# Designing a minibinder for a DUF5666 domain protein

The target is a DUF5666 domain-containing protein from Verrucomicrobiales. Its site combines hydrophobic strand residues (L86, M88, I124, L169), a helical stretch (P117, V120, K121) and loops carrying charges such as R84 and E116.

Target sequence: MKTTIQILSLCSSLLIISCGEKKSTDSASDNTSQTGTDIESIIVTKEPEAPQSITEVRKHVEVGKKITLSGKVMGSDSPFVPGRALVMLGDPAVITSCDLRPGDSCSTPWDVCCDEPEDVKAAIATIQILDADGKPLKQGIKGVGGIKELSNLVVKGIIAEGSNDDNLLVNATAIYVKP

Starting binder: QRAYYFRKNPELAEELFDELFEEYVRRRGITDEKRYERERILFRQLFFALLSEENLPVIERMVQ

Backbone model:
């Protein structure tokens, strides 16, 4: 697509010239863009009741539905999005993180290198935390409340607009980090 | 402006996804068919969650 290609290419080139920005002001400090809710405020110390697996939730994806789900931070070598409050969870009963596979077929422990693509699709959920304007917080989730790759989480939230049979996106309202 | 335009035009959003994902694949040398399919699924979930004007630089960084 002509317009798409040119726009992204030009933006990429122009943004590369901004490397001086990193020297004077560390814009990678995502905390400076944050207004309102922060990620620490939704970390809870009591496990929410009756969590469903990701696969169970995906059987009936309904925008606006309140759900509680459990999942493991896994699925990709990069399950976090730096500078944004998004994280990928996988259903560990369906897909297997590389740290648990015999042998060394994977480059990173939290990747899912050996599962069938259909199983991966059925087993992934994306969790986001929204600001007051309904946009993902400009704060990264990794490291907050001890959240890291391979963490087991229980998330209360609402199935977000844009979700369908192929894409489960959850607006988190509480996150419990399993010990 | 451009991310807003793509959200209102689903066909253009799909075309943008295809272009960015092919660049992602090219930069990483992905040649295995099953890996390609898994990576496409995962990239797609994040792409559509992030598709907005203010997140275009984040999406571009994901491609790098």

The 64-residue binder meets this site mainly through helix 3. Residues cited here with numbers above 64 are the target's; the rest are the binder's. The structures and their effects on binding are a model's plausible guesses, not measurements.

## Mutant 1

Q: What do L46F, E53T and N55Q do?

A: They improve predicted binding. In helix 3, L46 touches V81 and M88, while F46 also reaches P79, L86, V87 and T126, suggesting that a ring fills this largely hydrophobic patch better. T53 gains contact with K135 and P136. In the following loop, Q55 keeps the hydrogen bond to R84 and adds P136. The pose shifts and credit cannot be divided; all three carry forward as the current lead.

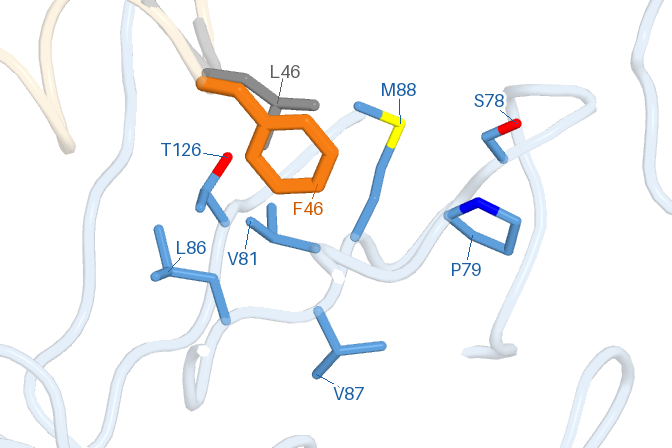
L46F near P79, V81, L86 and M88, with the old side chain gray, the new one orange and target residues blue. Throughout, dashed lines are the polar contacts of just the one model drawn; only those that persist from model to model count as bonds in the text.

## Mutant 2

Q: How does the current lead respond to K34E, F46I and Q55N?

A: Predicted binding is greatly reduced. In helix 3, a salt bridge from K34 to E116 gives way to neighbouring negative charges. I46 retains only M88, and N55 loses R84 and P136. Each loss could contribute.

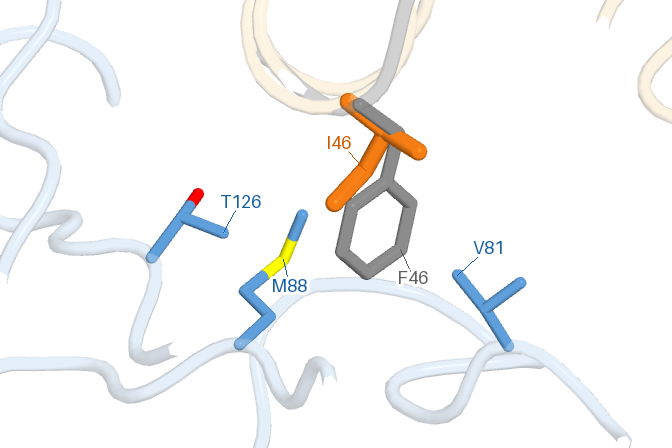
F46I beside V81, M88 and T126.

## Mutant 3

Q: What follows from R44F, F46Y and A49L in helix 3?

A: This mutant comes out far behind in the prediction. Y46 keeps only M88 and T126, perhaps because its hydroxyl suits the patch poorly. L49 reaches beyond L169 to G162 and N167, while F44 loses arginine's faint contact with N167. The binder shifts, breaking the K34–E116 salt bridge.

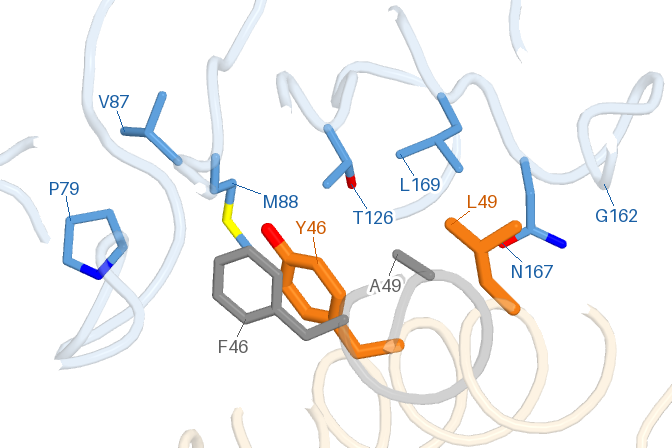
F46Y and A49L with M88, T126, N167 and L169.

## Mutant 4

Q: What about Q45W, F46H and V58T?

A: Together they are predicted to diminish binding. W45 gives up hydrogen bonds to D166 and N167 and, in a shifted pose, occupies much of F46's patch. H46 merely grazes S78, and T58 in helix 4 loses R84. Filling the patch from next door apparently does not compensate.

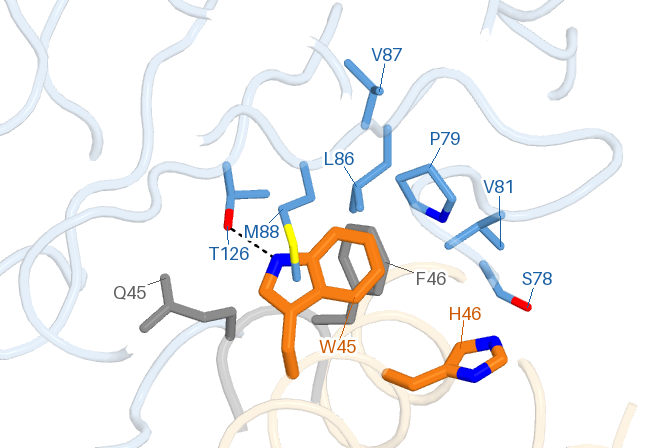
Q45W and F46H near P79, L86, M88 and T126.

## Mutant 5

Q: How do K34R, F46R and Q55Y fare?

A: They are predicted to be very damaging. R34 preserves the salt bridge to E116, but R46 abandons the hydrophobic patch for a hydrogen bond to the S78 backbone, plausibly because burying a charge is costly. Y55 trades R84 and P136 for K135, and the pose moves.

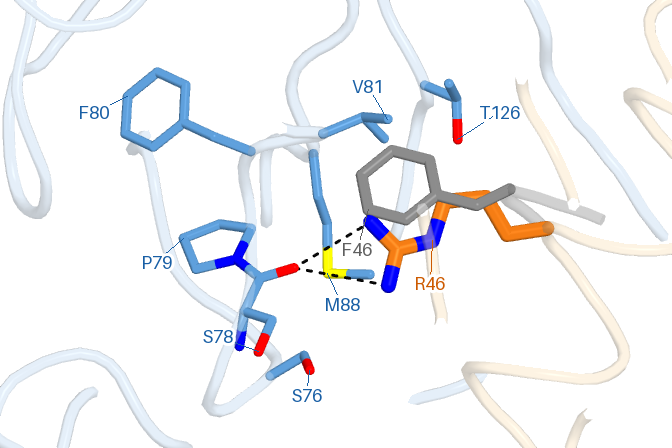
F46R near S78, V81 and M88.

## Mutant 6

Q: What is the effect of R38H, A49T and Q55W?

A: Predicted binding is sharply reduced. H38 in helix 3 still hydrogen-bonds to the target backbone but loses P117 and V120. T49 adds a hydrogen bond to N167, while W55 loses both R84 and P136. With the pose also shifting, the cause is not isolated.

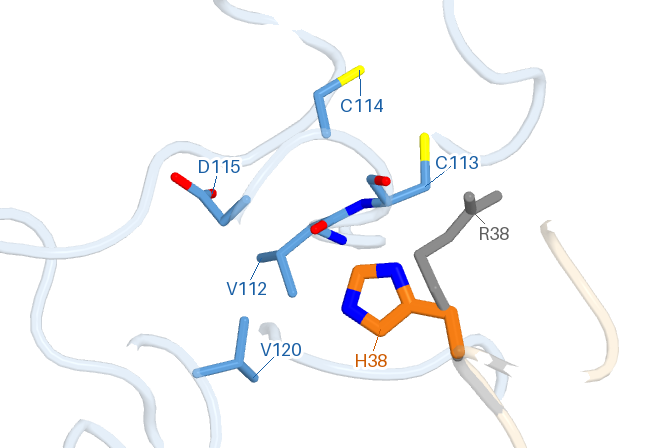
R38H beside V112, C113, D115 and V120.

## Mutant 7

Q: What happens with R7Y, L42F and R61M?

A: Predicted binding is essentially unchanged, so the current lead stays. F42 keeps leucine's contacts with G75, S76, M88, V120 and I124 and adds V112, suggesting room for a ring. Y7 in helix 1 only brushes E161 and G162. M61 removes a positive charge near R84 without evident benefit.

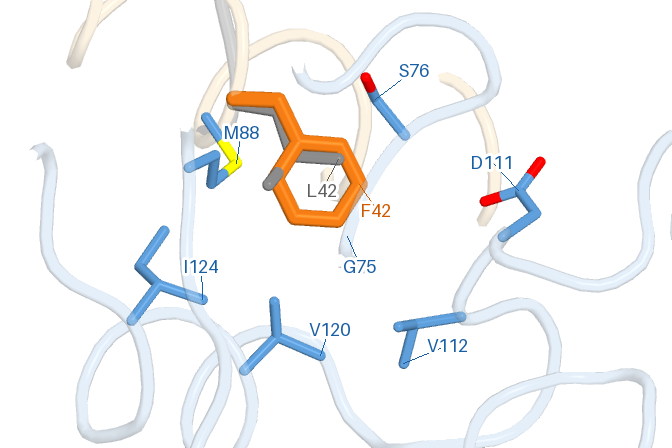
L42F among M88, V112, V120 and I124.

## Mutant 8

Q: Where do R44D, F46A and F48A leave the design?

A: It falls far behind in the prediction. The model cannot place the binder reliably, so the new contacts are unknown. R44 and F48 only skim N167 in the current lead, making removal of the well-packed F46 ring the likeliest cause.

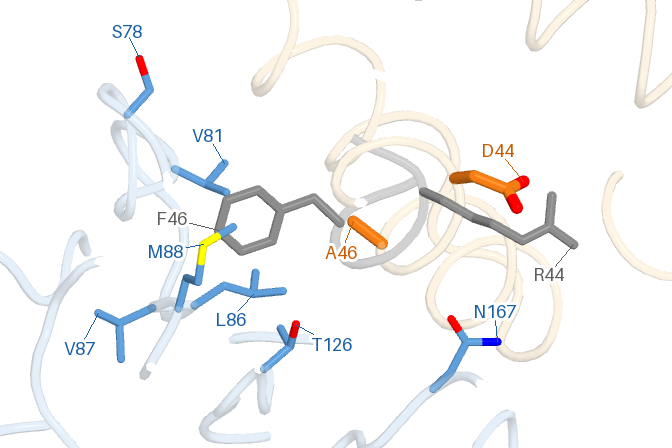
F46A and R44D with L86, M88 and N167.

## Mutant 9

Q: What comes of Y5F, R7E and F46R?

A: They are predicted to diminish binding severely. Positions 5 and 7 in helix 1 make no stable target contact before or after. R46 again bonds to the S78 backbone, keeping only V81 from the patch. This points to position 46, though indirect effects from helix 1 remain possible.

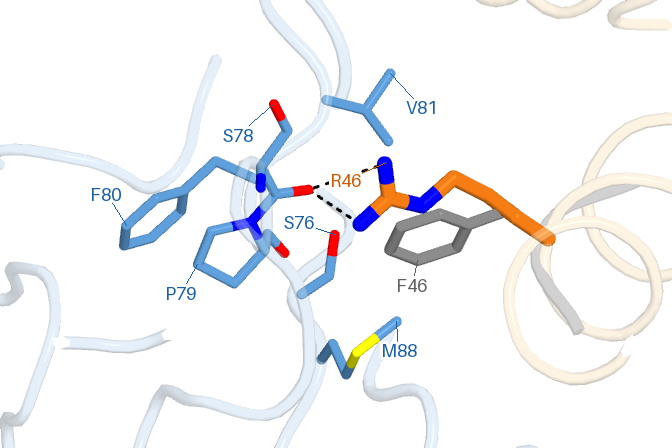
F46R beside S78, P79, V81 and M88.

## Mutant 10

Q: How do F6I, E37Y and V58I compare with the current lead?

A: They are predicted to be tolerated, with no clear gain, and are not kept. Position 6 stays off the interface, Y37 in helix 3 rests on P117 as glutamate does, and I58 preserves valine's contact with R84.

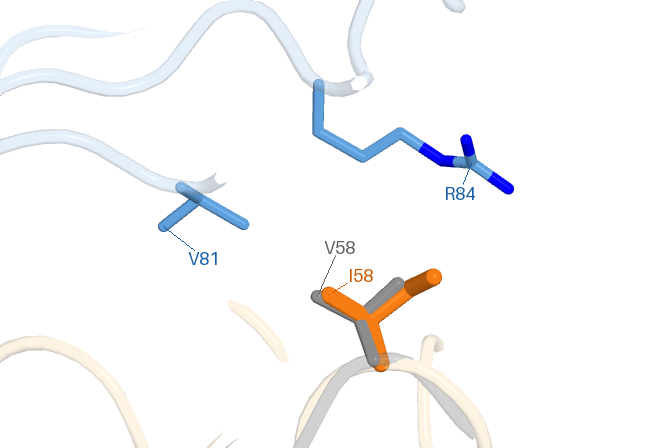
V58I next to V81 and R84.

## Mutant 11

Q: What results from L42V, V58W and R61E?

A: Predicted binding is heavily reduced. The shorter V42 keeps S76 and M88 but loses G75, V120 and I124. W58 still touches R84, while E61 forms no lasting salt bridge with it. Valine's lower helix propensity or tryptophan's bulk may matter, but the contacts do not settle this.

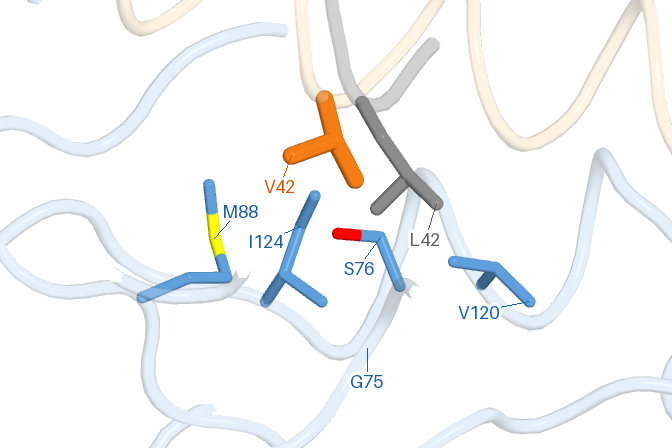
L42V with S76, M88, V120 and I124.

## Mutant 12

Q: What do L42F, R44E and R61I produce?

A: This mutant comes out behind in the prediction. F42 packs as in mutant 7, so suspicion falls on E44 or I61, although neither steadily touches the target. The pose shifts, and R38 loses P117 and V120.

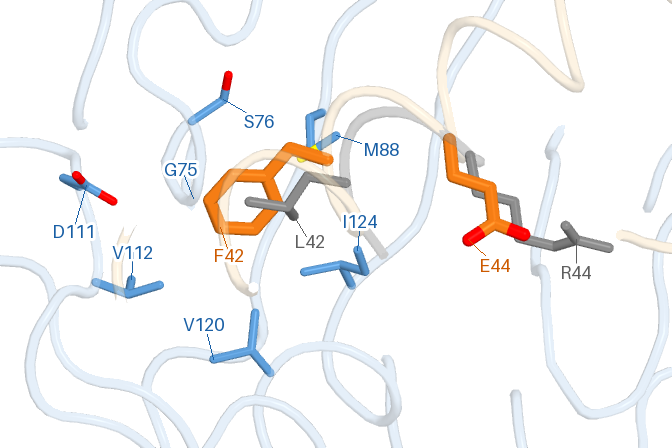
L42F and R44E with M88, V112, V120 and I124.

## Mutant 13

Q: What about R7H, Q55W and R61Y?

A: The set is predicted to be highly damaging. H7, like arginine, makes no stable contact, and Y61 gains V81 and P82 in a shifted pose. W55 again loses R84 and P136, suggesting that tryptophan cannot replace glutamine's polar link.

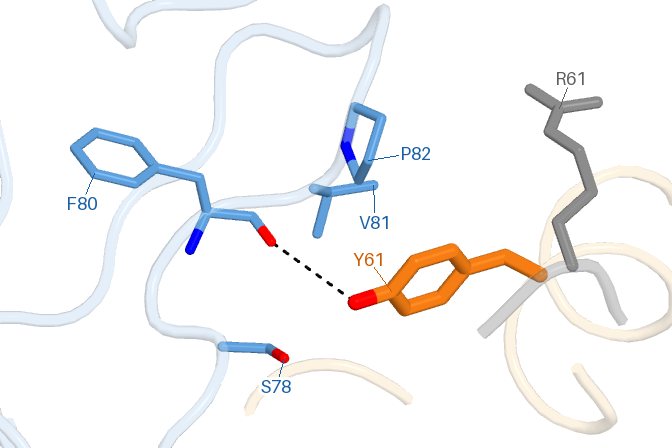
R61Y near V81 and P82.

## Mutant 14

Q: How does the binder take Q45I, L50T and Q55M?

A: Predicted binding is drastically reduced, and no dependable pose emerges. The substitutions remove the amides that bond to D166, N167 and R84, and put a small polar residue where L50 in helix 3 meets L86. Their separate effects are unknown.

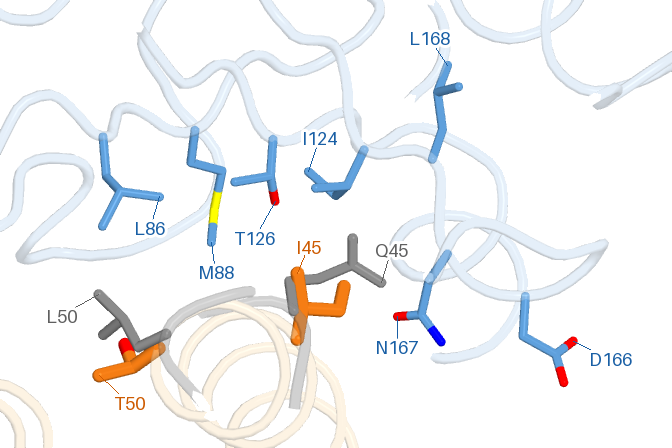
Q45I and L50T with L86, I124, D166 and N167.

## Mutant 15

Q: What is the result of R38Q, L42M and Q45N?

A: Predicted binding stays about level, and the current lead remains. Q38 bonds to the V112 and C113 backbone but loses P117 and V120. M42 keeps only S76 and M88, and N45 touches I124 without glutamine's hydrogen bonds. New salt bridges from R35 to D77 and D111 may compensate. H38 and V42 show similar losses, so those alone probably do not explain mutants 6 and 11.

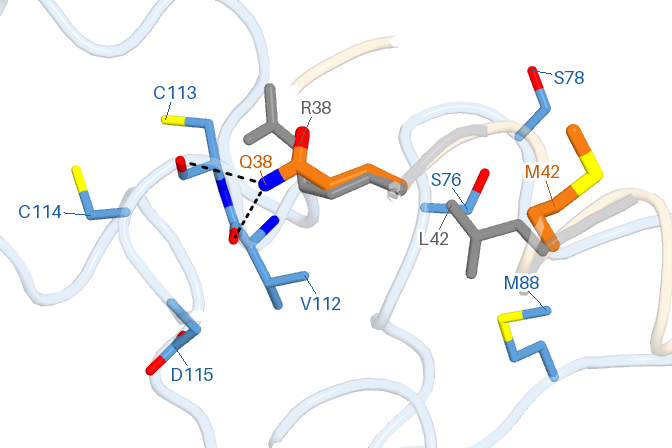
R38Q and L42M with S76, M88, V112 and C113.

## Mutant 16

Q: What follows from Q45Y, L50F and R61M?

A: The mutant lands far behind in the prediction, with its placement uncertain. Since M61 is tolerated in mutant 7, the new rings are likelier causes, perhaps crowding the interface where Q45 meets I124 and L50 meets L86.

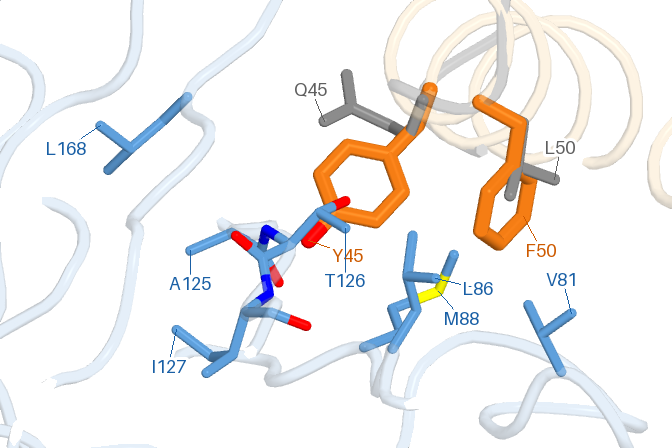
Q45Y and L50F, overlaid on the current lead's pose, near L86, M88 and T126.

## Mutant 17

Q: What do Q1N, I41V and E54D do?

A: They are predicted to boost binding, and all three enter the current lead. V41 in helix 3 keeps K121 and exchanges P117 for V120. Loop residue D54 retains the salt bridge to K135, and T53 gains a backbone hydrogen bond to that lysine. Position 1 stays off the interface. Shorter side chains may seat the binder better, but none is tested alone.

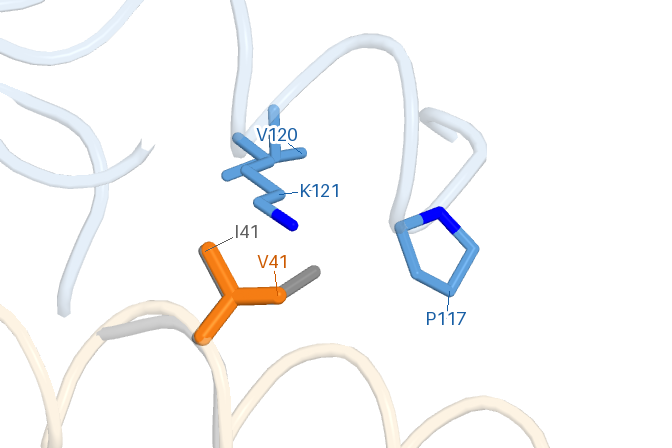
I41V beside P117, V120 and K121.

## The resulting design

Mutant 17 is the best overall and comes out far ahead of the start in the prediction, with a confidently modelled interface. It carries Q1N, I41V, L46F, E53T, E54D and N55Q.

Final binder: NRAYYFRKNPELAEELFDELFEEYVRRRGITDEKRYERERVLFRQFFFALLSTDQLPVIERMVQ

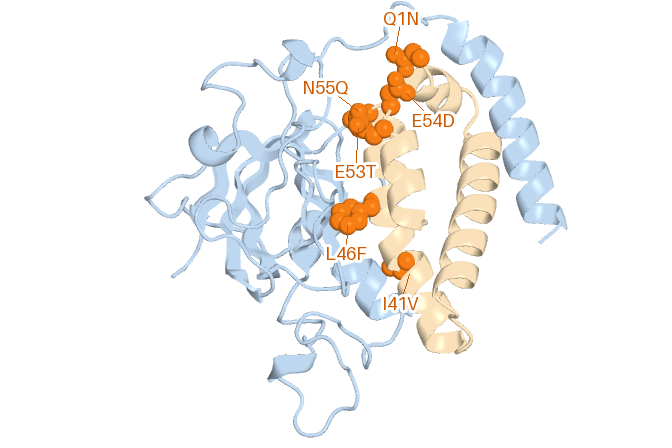
The whole complex, with the target pale blue, the binder pale orange and side chains changed from the start as orange spheres.

## What this target wants

The predictions favor a hydrophobic face on helix 3, centred on F46 against the target's P79, V81, L86 and M88. Around it, leucine or phenylalanine at 42, V41, A49 and L50 supply further packing.

At the edges, the favored design pairs K34 with E116, D54 with K135 and R7 with E161, while Q55 bonds to R84 and T53 to the K135 backbone. Arginine or glutamine at 38 bonds to the target backbone, an amide suits 45, and valine or isoleucine fits 58.

The predictions disfavor mutants that replace F46 or Q55, change R44, or put large hydrophobic residues at 45. Because substitutions always come in groups, these preferences remain inferences.